Tuning a minibinder against ribosomal protein L30e

The target is 50S ribosomal protein L30e from the TACK group of archaea: MPELDSEIWLARKTGRVEMGIKKVRRLLVTGNEKPKLVILATNIDEDTRAELEYLAKLSGVPVLLYEAGSLQLGRALHKPFFVSAVAILDQGESSILDIVREGGGKDSEQENSTRA

The starting design is a helical minibinder of 93 residues: NVSPSEVIAEAFEVLEEVAAEDGDELNARAARESKQWFLAMSPEERRESYPEIEEAESLDERLDAVADFFRNNGISSGRVDRTMRRLRRRLRR

The predicted pose of the binder on its target:
Amino acid sequence: MPELDSEIWLARKTGRVEMGIKKVRRLLVTGNEKPKLVILATNIDEDTRAELEYLAKLSGVPVLLYEAGSLQLGRALHKPFFVSAVAILDQGESSILDIVREGGGKDSEQENSTRA
Amino acid sequence: NVSPSEVIAEAFEVLEEVAAEDGDELNARAARESKQWFLAMSPEERRESYPEIEEAESLDERLDAVADFFRNNGISSGRVDRTMRRLRRRLRR
Repeated sequence: MPELDSEIWLARKTGRVEMGIKKVRRLLVTGNEKPKLVILATNIDEDTRAELEYLAKLSGVPVLLYEAGSLQLGRALHKPFFVSAVAILDQGESSILDIVREGGGKDSEQENSTRA
Repeated sequence: NVSPSEVIAEAFEVLEEVAAEDGDELNARAARESKQWFLAMSPEERRESYPEIEEAESLDERLDAVADFFRNNGISSGRVDRTMRRLRRRLRR
């Protein structure tokens, strides 16, 4: 299984990535540029998680739950603080979207619920 | 009369306390380690990492920026409110 953290960084380095709940929500609501993937840290506020998952479902955007938590997600993005929400707009040279497909095999409910 | 750095460090300390009281070990650890990281930063790194908090021109503006930062990074509204109330008390003289 590819290293998730390395692929997150590669997506930020070679693609286009937005961070923060406010930006992620705006991307899902406005529809100007639809994310390819939303990543949410497992320790994100439950109400915010439910909102973003719902908006992502309406937009046909898959959601990946990042199990290591927001501190480690921030580290994967090379940020010196915790990050709870990320939008992948362009994976660049990463295989991050393929990792979602493989992870979906572990939880077929997630794959079924995230496909539009 | 508190500096931006004192506000940021204290904000993470209070968030750790509140998260720990709620039994939220992941967010308590995230706050603790973010404080440690911040204290190790140069002044330039601090400004780059927390621009809205650093550039605020009053304590009230700075505290609003702290609250916005926490909300934008997944802290529940209730916890932010409790954290900010405690932080304000701690910073008043």

The site on the target consists mostly of loops. Its P80, F81 and F82 form a hydrophobic patch, with L71, R75 and K79 nearby, while N43, D45 and the backbone around I21 offer hydrogen bonds. Nothing here was measured: all structures and effects on binding are computed predictions. Each variant is built on the best design so far, the incumbent, and compared with it.

The first substitution is S34→A, at a binder serine that rests against target F82. The variant scores far below the incumbent, and no reliable complex is predicted. The hydroxyl may support the local structure, though the contacts do not show how.

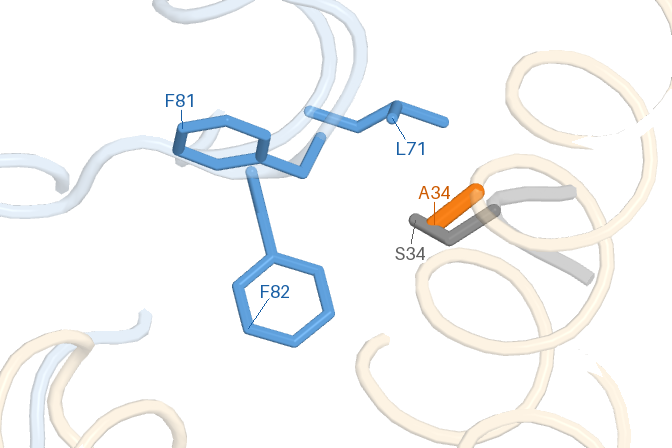
S34→A beside target L71, F81 and F82, with the old side chain gray, the new one orange and target residues blue. Throughout, dashed lines are the polar contacts of just the one model drawn; the discussion ignores those that don't recur across predictions.

N72→E replaces a binder asparagine that touches target G20 and hydrogen-bonds to the backbone of I21 and K22. It is predicted to be strongly deleterious, leaving the binder's placement uncertain. An amide can donate hydrogen bonds as well as accept them, and the longer, charged glutamate probably cannot reproduce that fit.

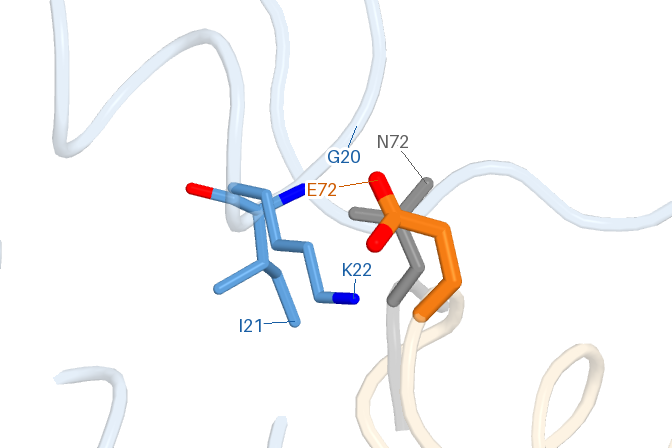
N72→E with target G20, I21 and K22.

In the binder's second helix, L26→M alters a leucine lying against target N43. This variant scores above the incumbent and replaces it. Methionine keeps that contact and reaches target T42 and G69, plausibly because its unbranched, flexible chain follows the surface better.

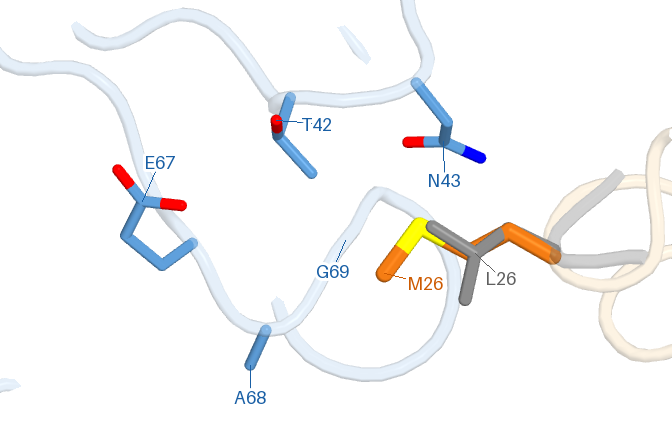
L26→M among target T42, N43, E67, A68 and G69.

S34→A is now tried alongside M26, again changing the serine next to target F82. It scores far below the incumbent. Once more no dependable complex emerges, so the methionine does not appear to compensate for the missing hydroxyl.

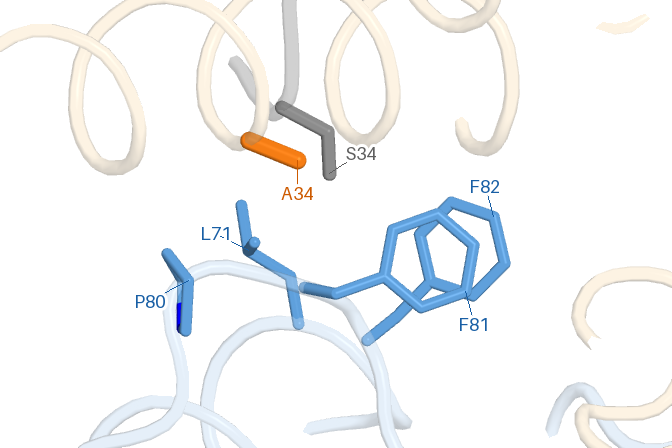
S34→A with target L71, P80, F81 and F82.

Y50→F removes the hydroxyl from a binder loop tyrosine that contacts target F81. The change is predicted to be deleterious. The ring still meets F81, but binder M26 loses target T42, while binder R29 moves away from the like-charged target R75. These mixed shifts do not clearly explain the loss.

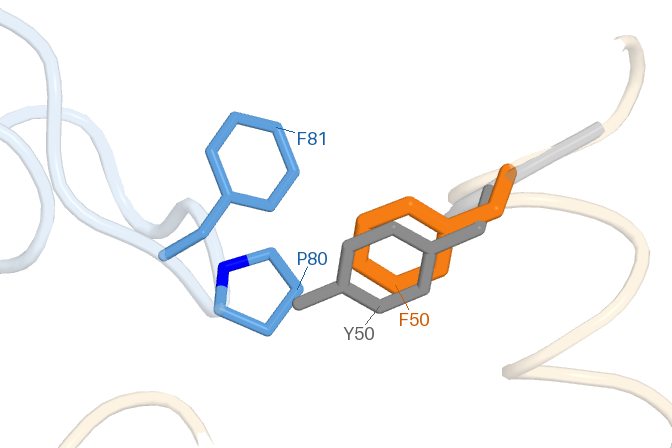
Y50→F next to target P80 and F81.

E33→V exchanges a binder glutamate that touches target L71 and forms a salt bridge with target R75. Predicted to be beneficial, it is carried forward. Valine gives up the bridge but keeps L71, and binder S34 gains contact with target F81. A nonpolar neighbour for L71 may be worth more here than a charge pair, which must compete with water.

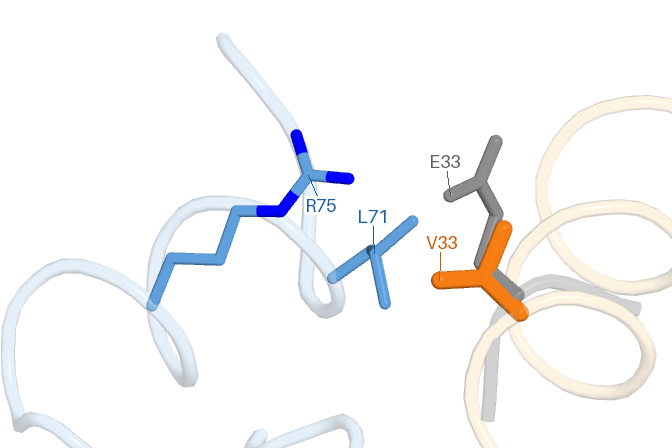
E33→V with target L71 and R75.

R92→L falls in the binder's sixth helix, where the arginine has no lasting contact with the target. The variant scores about level with the incumbent and is not kept. Leucine also stays clear of the target, which probably explains the result, although binder R29 loses touch with target L71.

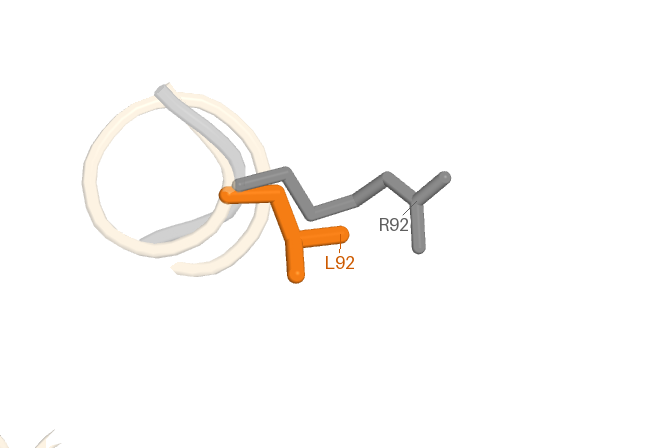
R92→L, with no target residue near enough to draw.

The next variant combines W37→S, F70→Y and N73→D. Binder W37 lies across target L71, R75, P80 and F81. Binder F70 and N73 both meet target F82, and the backbone of N73 hydrogen-bonds to target S84. Together the substitutions score far below the incumbent, with no trustworthy binding arrangement. Lost bulk or added polarity around F82 could be responsible, but the effects cannot be separated.

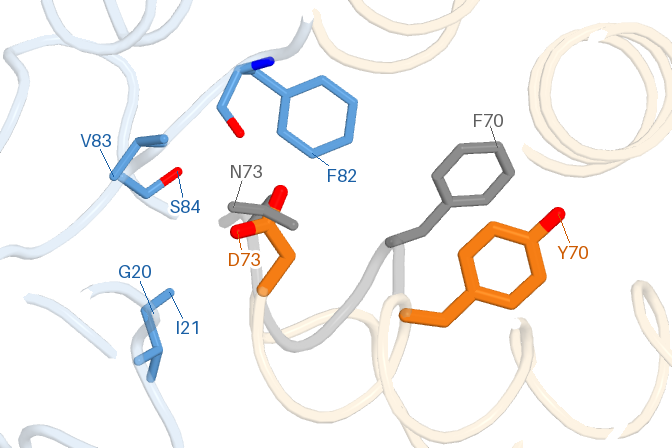
N73→D and F70→Y with target G20, I21, F82, V83 and S84.

F70→D, N73→R and S76→A change the same two neighbours of target F82, plus a binder serine against target D45. The set is predicted to be strongly deleterious. R73 touches target F81 and F82 and hydrogen-bonds to the F82 backbone, and A76 retains D45. However, D70 disengages, binder F12 and L15 lose F82, and binder S49 takes over from S34 in touching F81. Disruption of the hydrophobic pocket around F82 likely outweighs the gains.

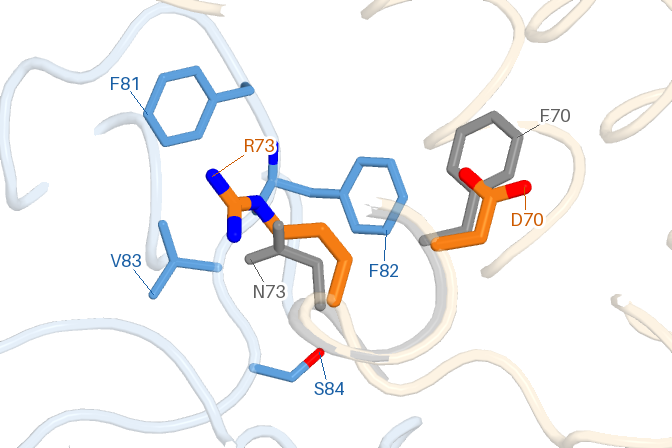
N73→R and F70→D with target F81, F82, V83 and S84.

At the binder's C terminus, R93→Q replaces an arginine with no regular partner on the target. The substitution is predicted to be neutral, and the incumbent stays. Glutamine finds no partner either, as expected away from the interface.

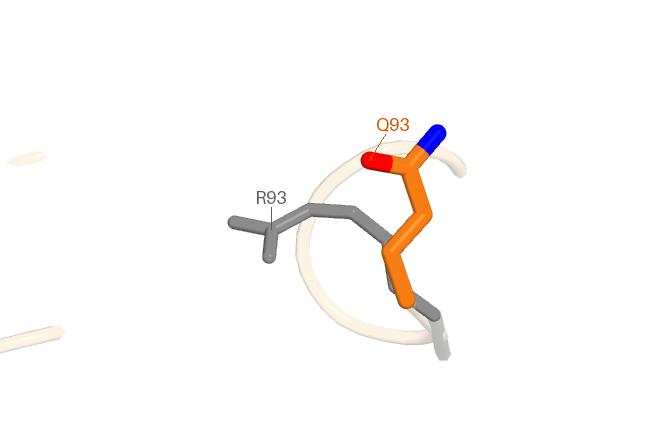
R93→Q, with no target residue within drawing range.

R29→D, A31→T and S34→A all lie in the binder's second helix, where R29 contacts target L71, A31 grazes target F82, and S34 meets target F81 and F82. This variant scores far below the incumbent and cannot be placed reliably on the target. S34→A alone did the same in earlier designs, so it may suffice here, and little can be inferred about its companions.

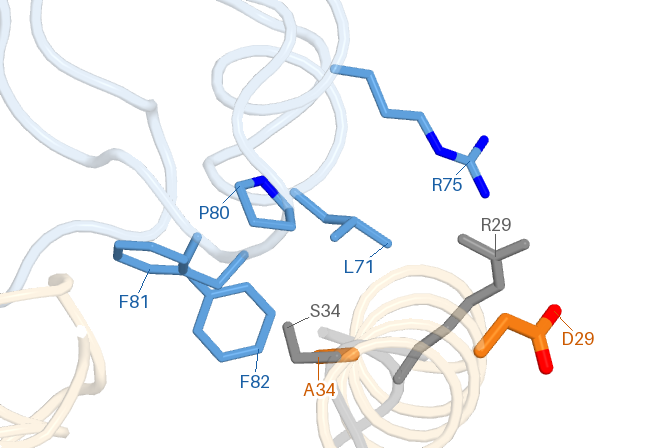
S34→A and R29→D with target L71, R75, P80, F81 and F82.

Another combination is A9→I, W37→I and S49→E. Binder A9 has no stable target contact, W37 spans target L71, R75, P80 and F81, and S49 only brushes the latter two. The variant scores above the incumbent, and all three substitutions are carried forward. E49 forms a salt bridge with target K79 and rests on P80, I37 keeps only P80, and I9 remains off the interface. Binder R29 also leaves target L71. The new charge pair is a plausible cause, but no variant isolates it.

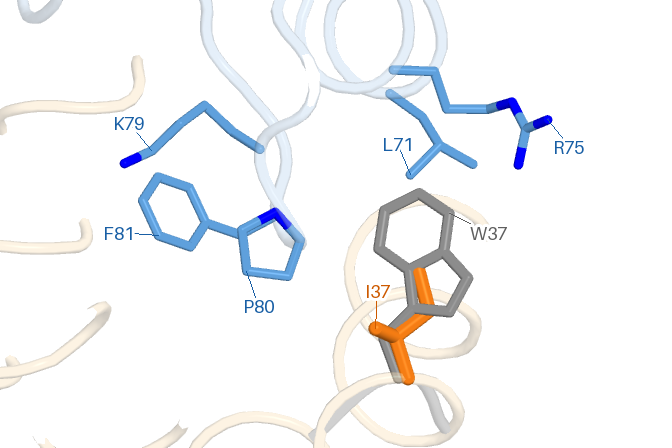
W37→I with target L71, R75, K79, P80 and F81.

I37→N changes the new isoleucine, which sits against target P80. The effect is predicted to be neutral, so I37 stays. Asparagine still touches P80 and adds a hydrogen bond to its backbone, perhaps making up for the lost hydrophobic surface.

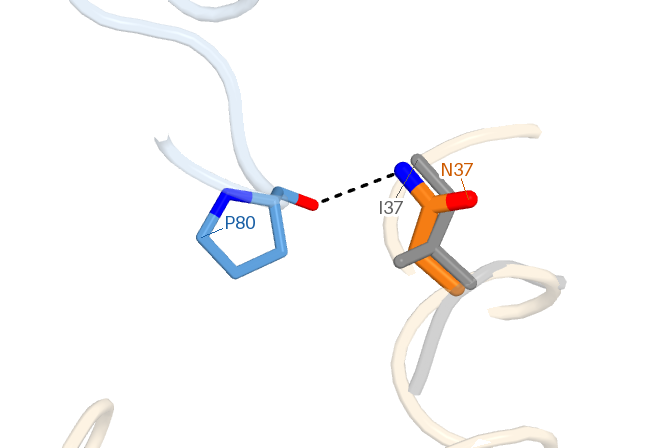
I37→N beside target P80.

In the binder's fifth helix, F69→Y adds a hydroxyl to a ring that contacts target F81. It scores far below the incumbent. Tyrosine keeps that contact and binder E49 also reaches F81, so the contacts do not account for the drop. One possibility is the cost of burying a polar group without a partner.

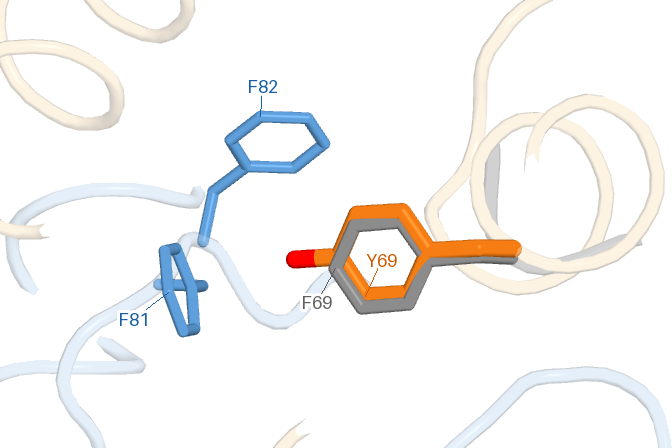
F69→Y with target F81 and F82.

V33→F enlarges the binder side chain that meets target L71. The two designs score about the same, and valine is retained. Phenylalanine likewise touches only L71, suggesting that nonpolar character matters more here than size.

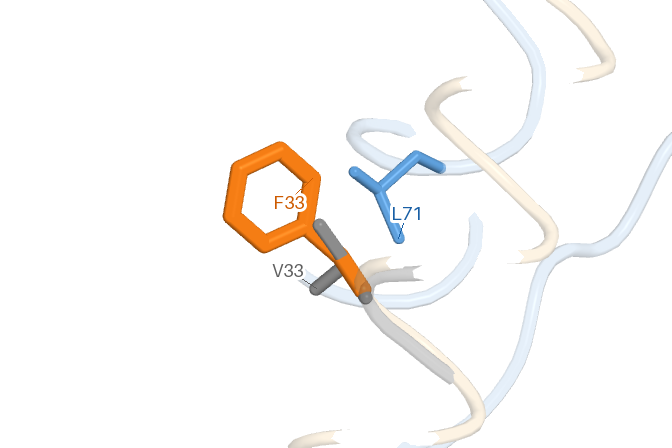
V33→F beside target L71.

F69→E puts a carboxylate in place of the binder ring against target F81. This is predicted to be strongly deleterious. Glutamate makes no lasting target contact. Binder F12, F38 and M41 now meet F81, while binder L15 and F70 lose target F82. Together with the tyrosine result, this suggests that position 69 needs a fully nonpolar side chain.

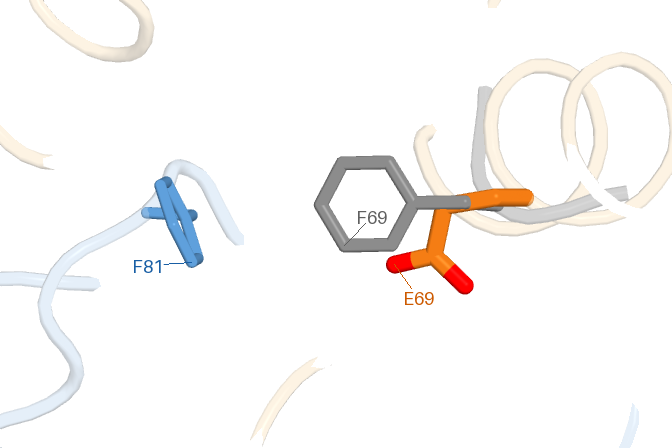
F69→E beside target F81.

The best design carries A9→I, L26→M, E33→V, W37→I and S49→E. It scores far above the starting design, and its interface is predicted with confidence.

Its sequence is: NVSPSEVIIEAFEVLEEVAAEDGDEMNARAARVSKQIFLAMSPEERREEYPEIEEAESLDERLDAVADFFRNNGISSGRVDRTMRRLRRRLRR

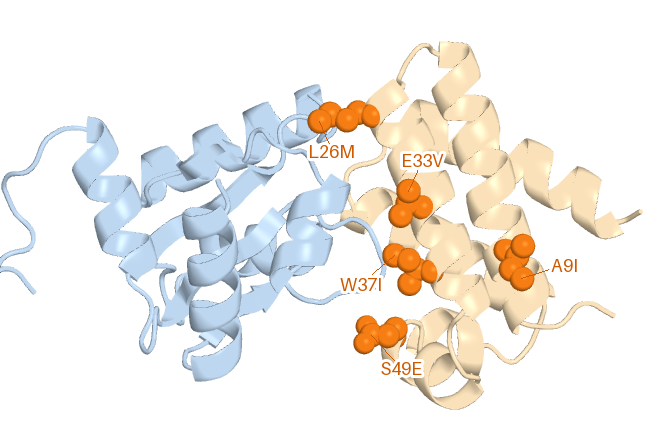
The whole final complex, with the target pale blue, the binder pale orange and side chains that differ from the start as orange spheres.

Against this target, the predictions favor a largely hydrophobic cradle for F81 and F82. Binder F12, L15, A30, F70 and I75 surround F82, while binder Y50 and F69 meet F81. Small differences matter here: serine is favored over alanine at 34, tyrosine over phenylalanine at 50, and phenylalanine over tyrosine at 69. Hydrogen bonds border this core, linking binder N27 to target N43, binder N72 to the backbone of target I21 and K22, and the backbones of binder N73 and G74 to target S84 and D45, respectively.

The edges of the interface offer more freedom. The predictions favor methionine at binder position 26 beside target N43 and a nonpolar residue at 33 against target L71. Isoleucine and asparagine serve about equally at 37 on target P80, and glutamate at 49 can pair with target K79, though its benefit is seen only in combination. The substitutions tried at the binder's C terminus offer no gain. The changes to avoid are removing the hydroxyl of S34 or Y50, putting glutamate at 72, adding polarity at 69 and, on the evidence of combined substitutions only, placing new polar or charged groups around target F82.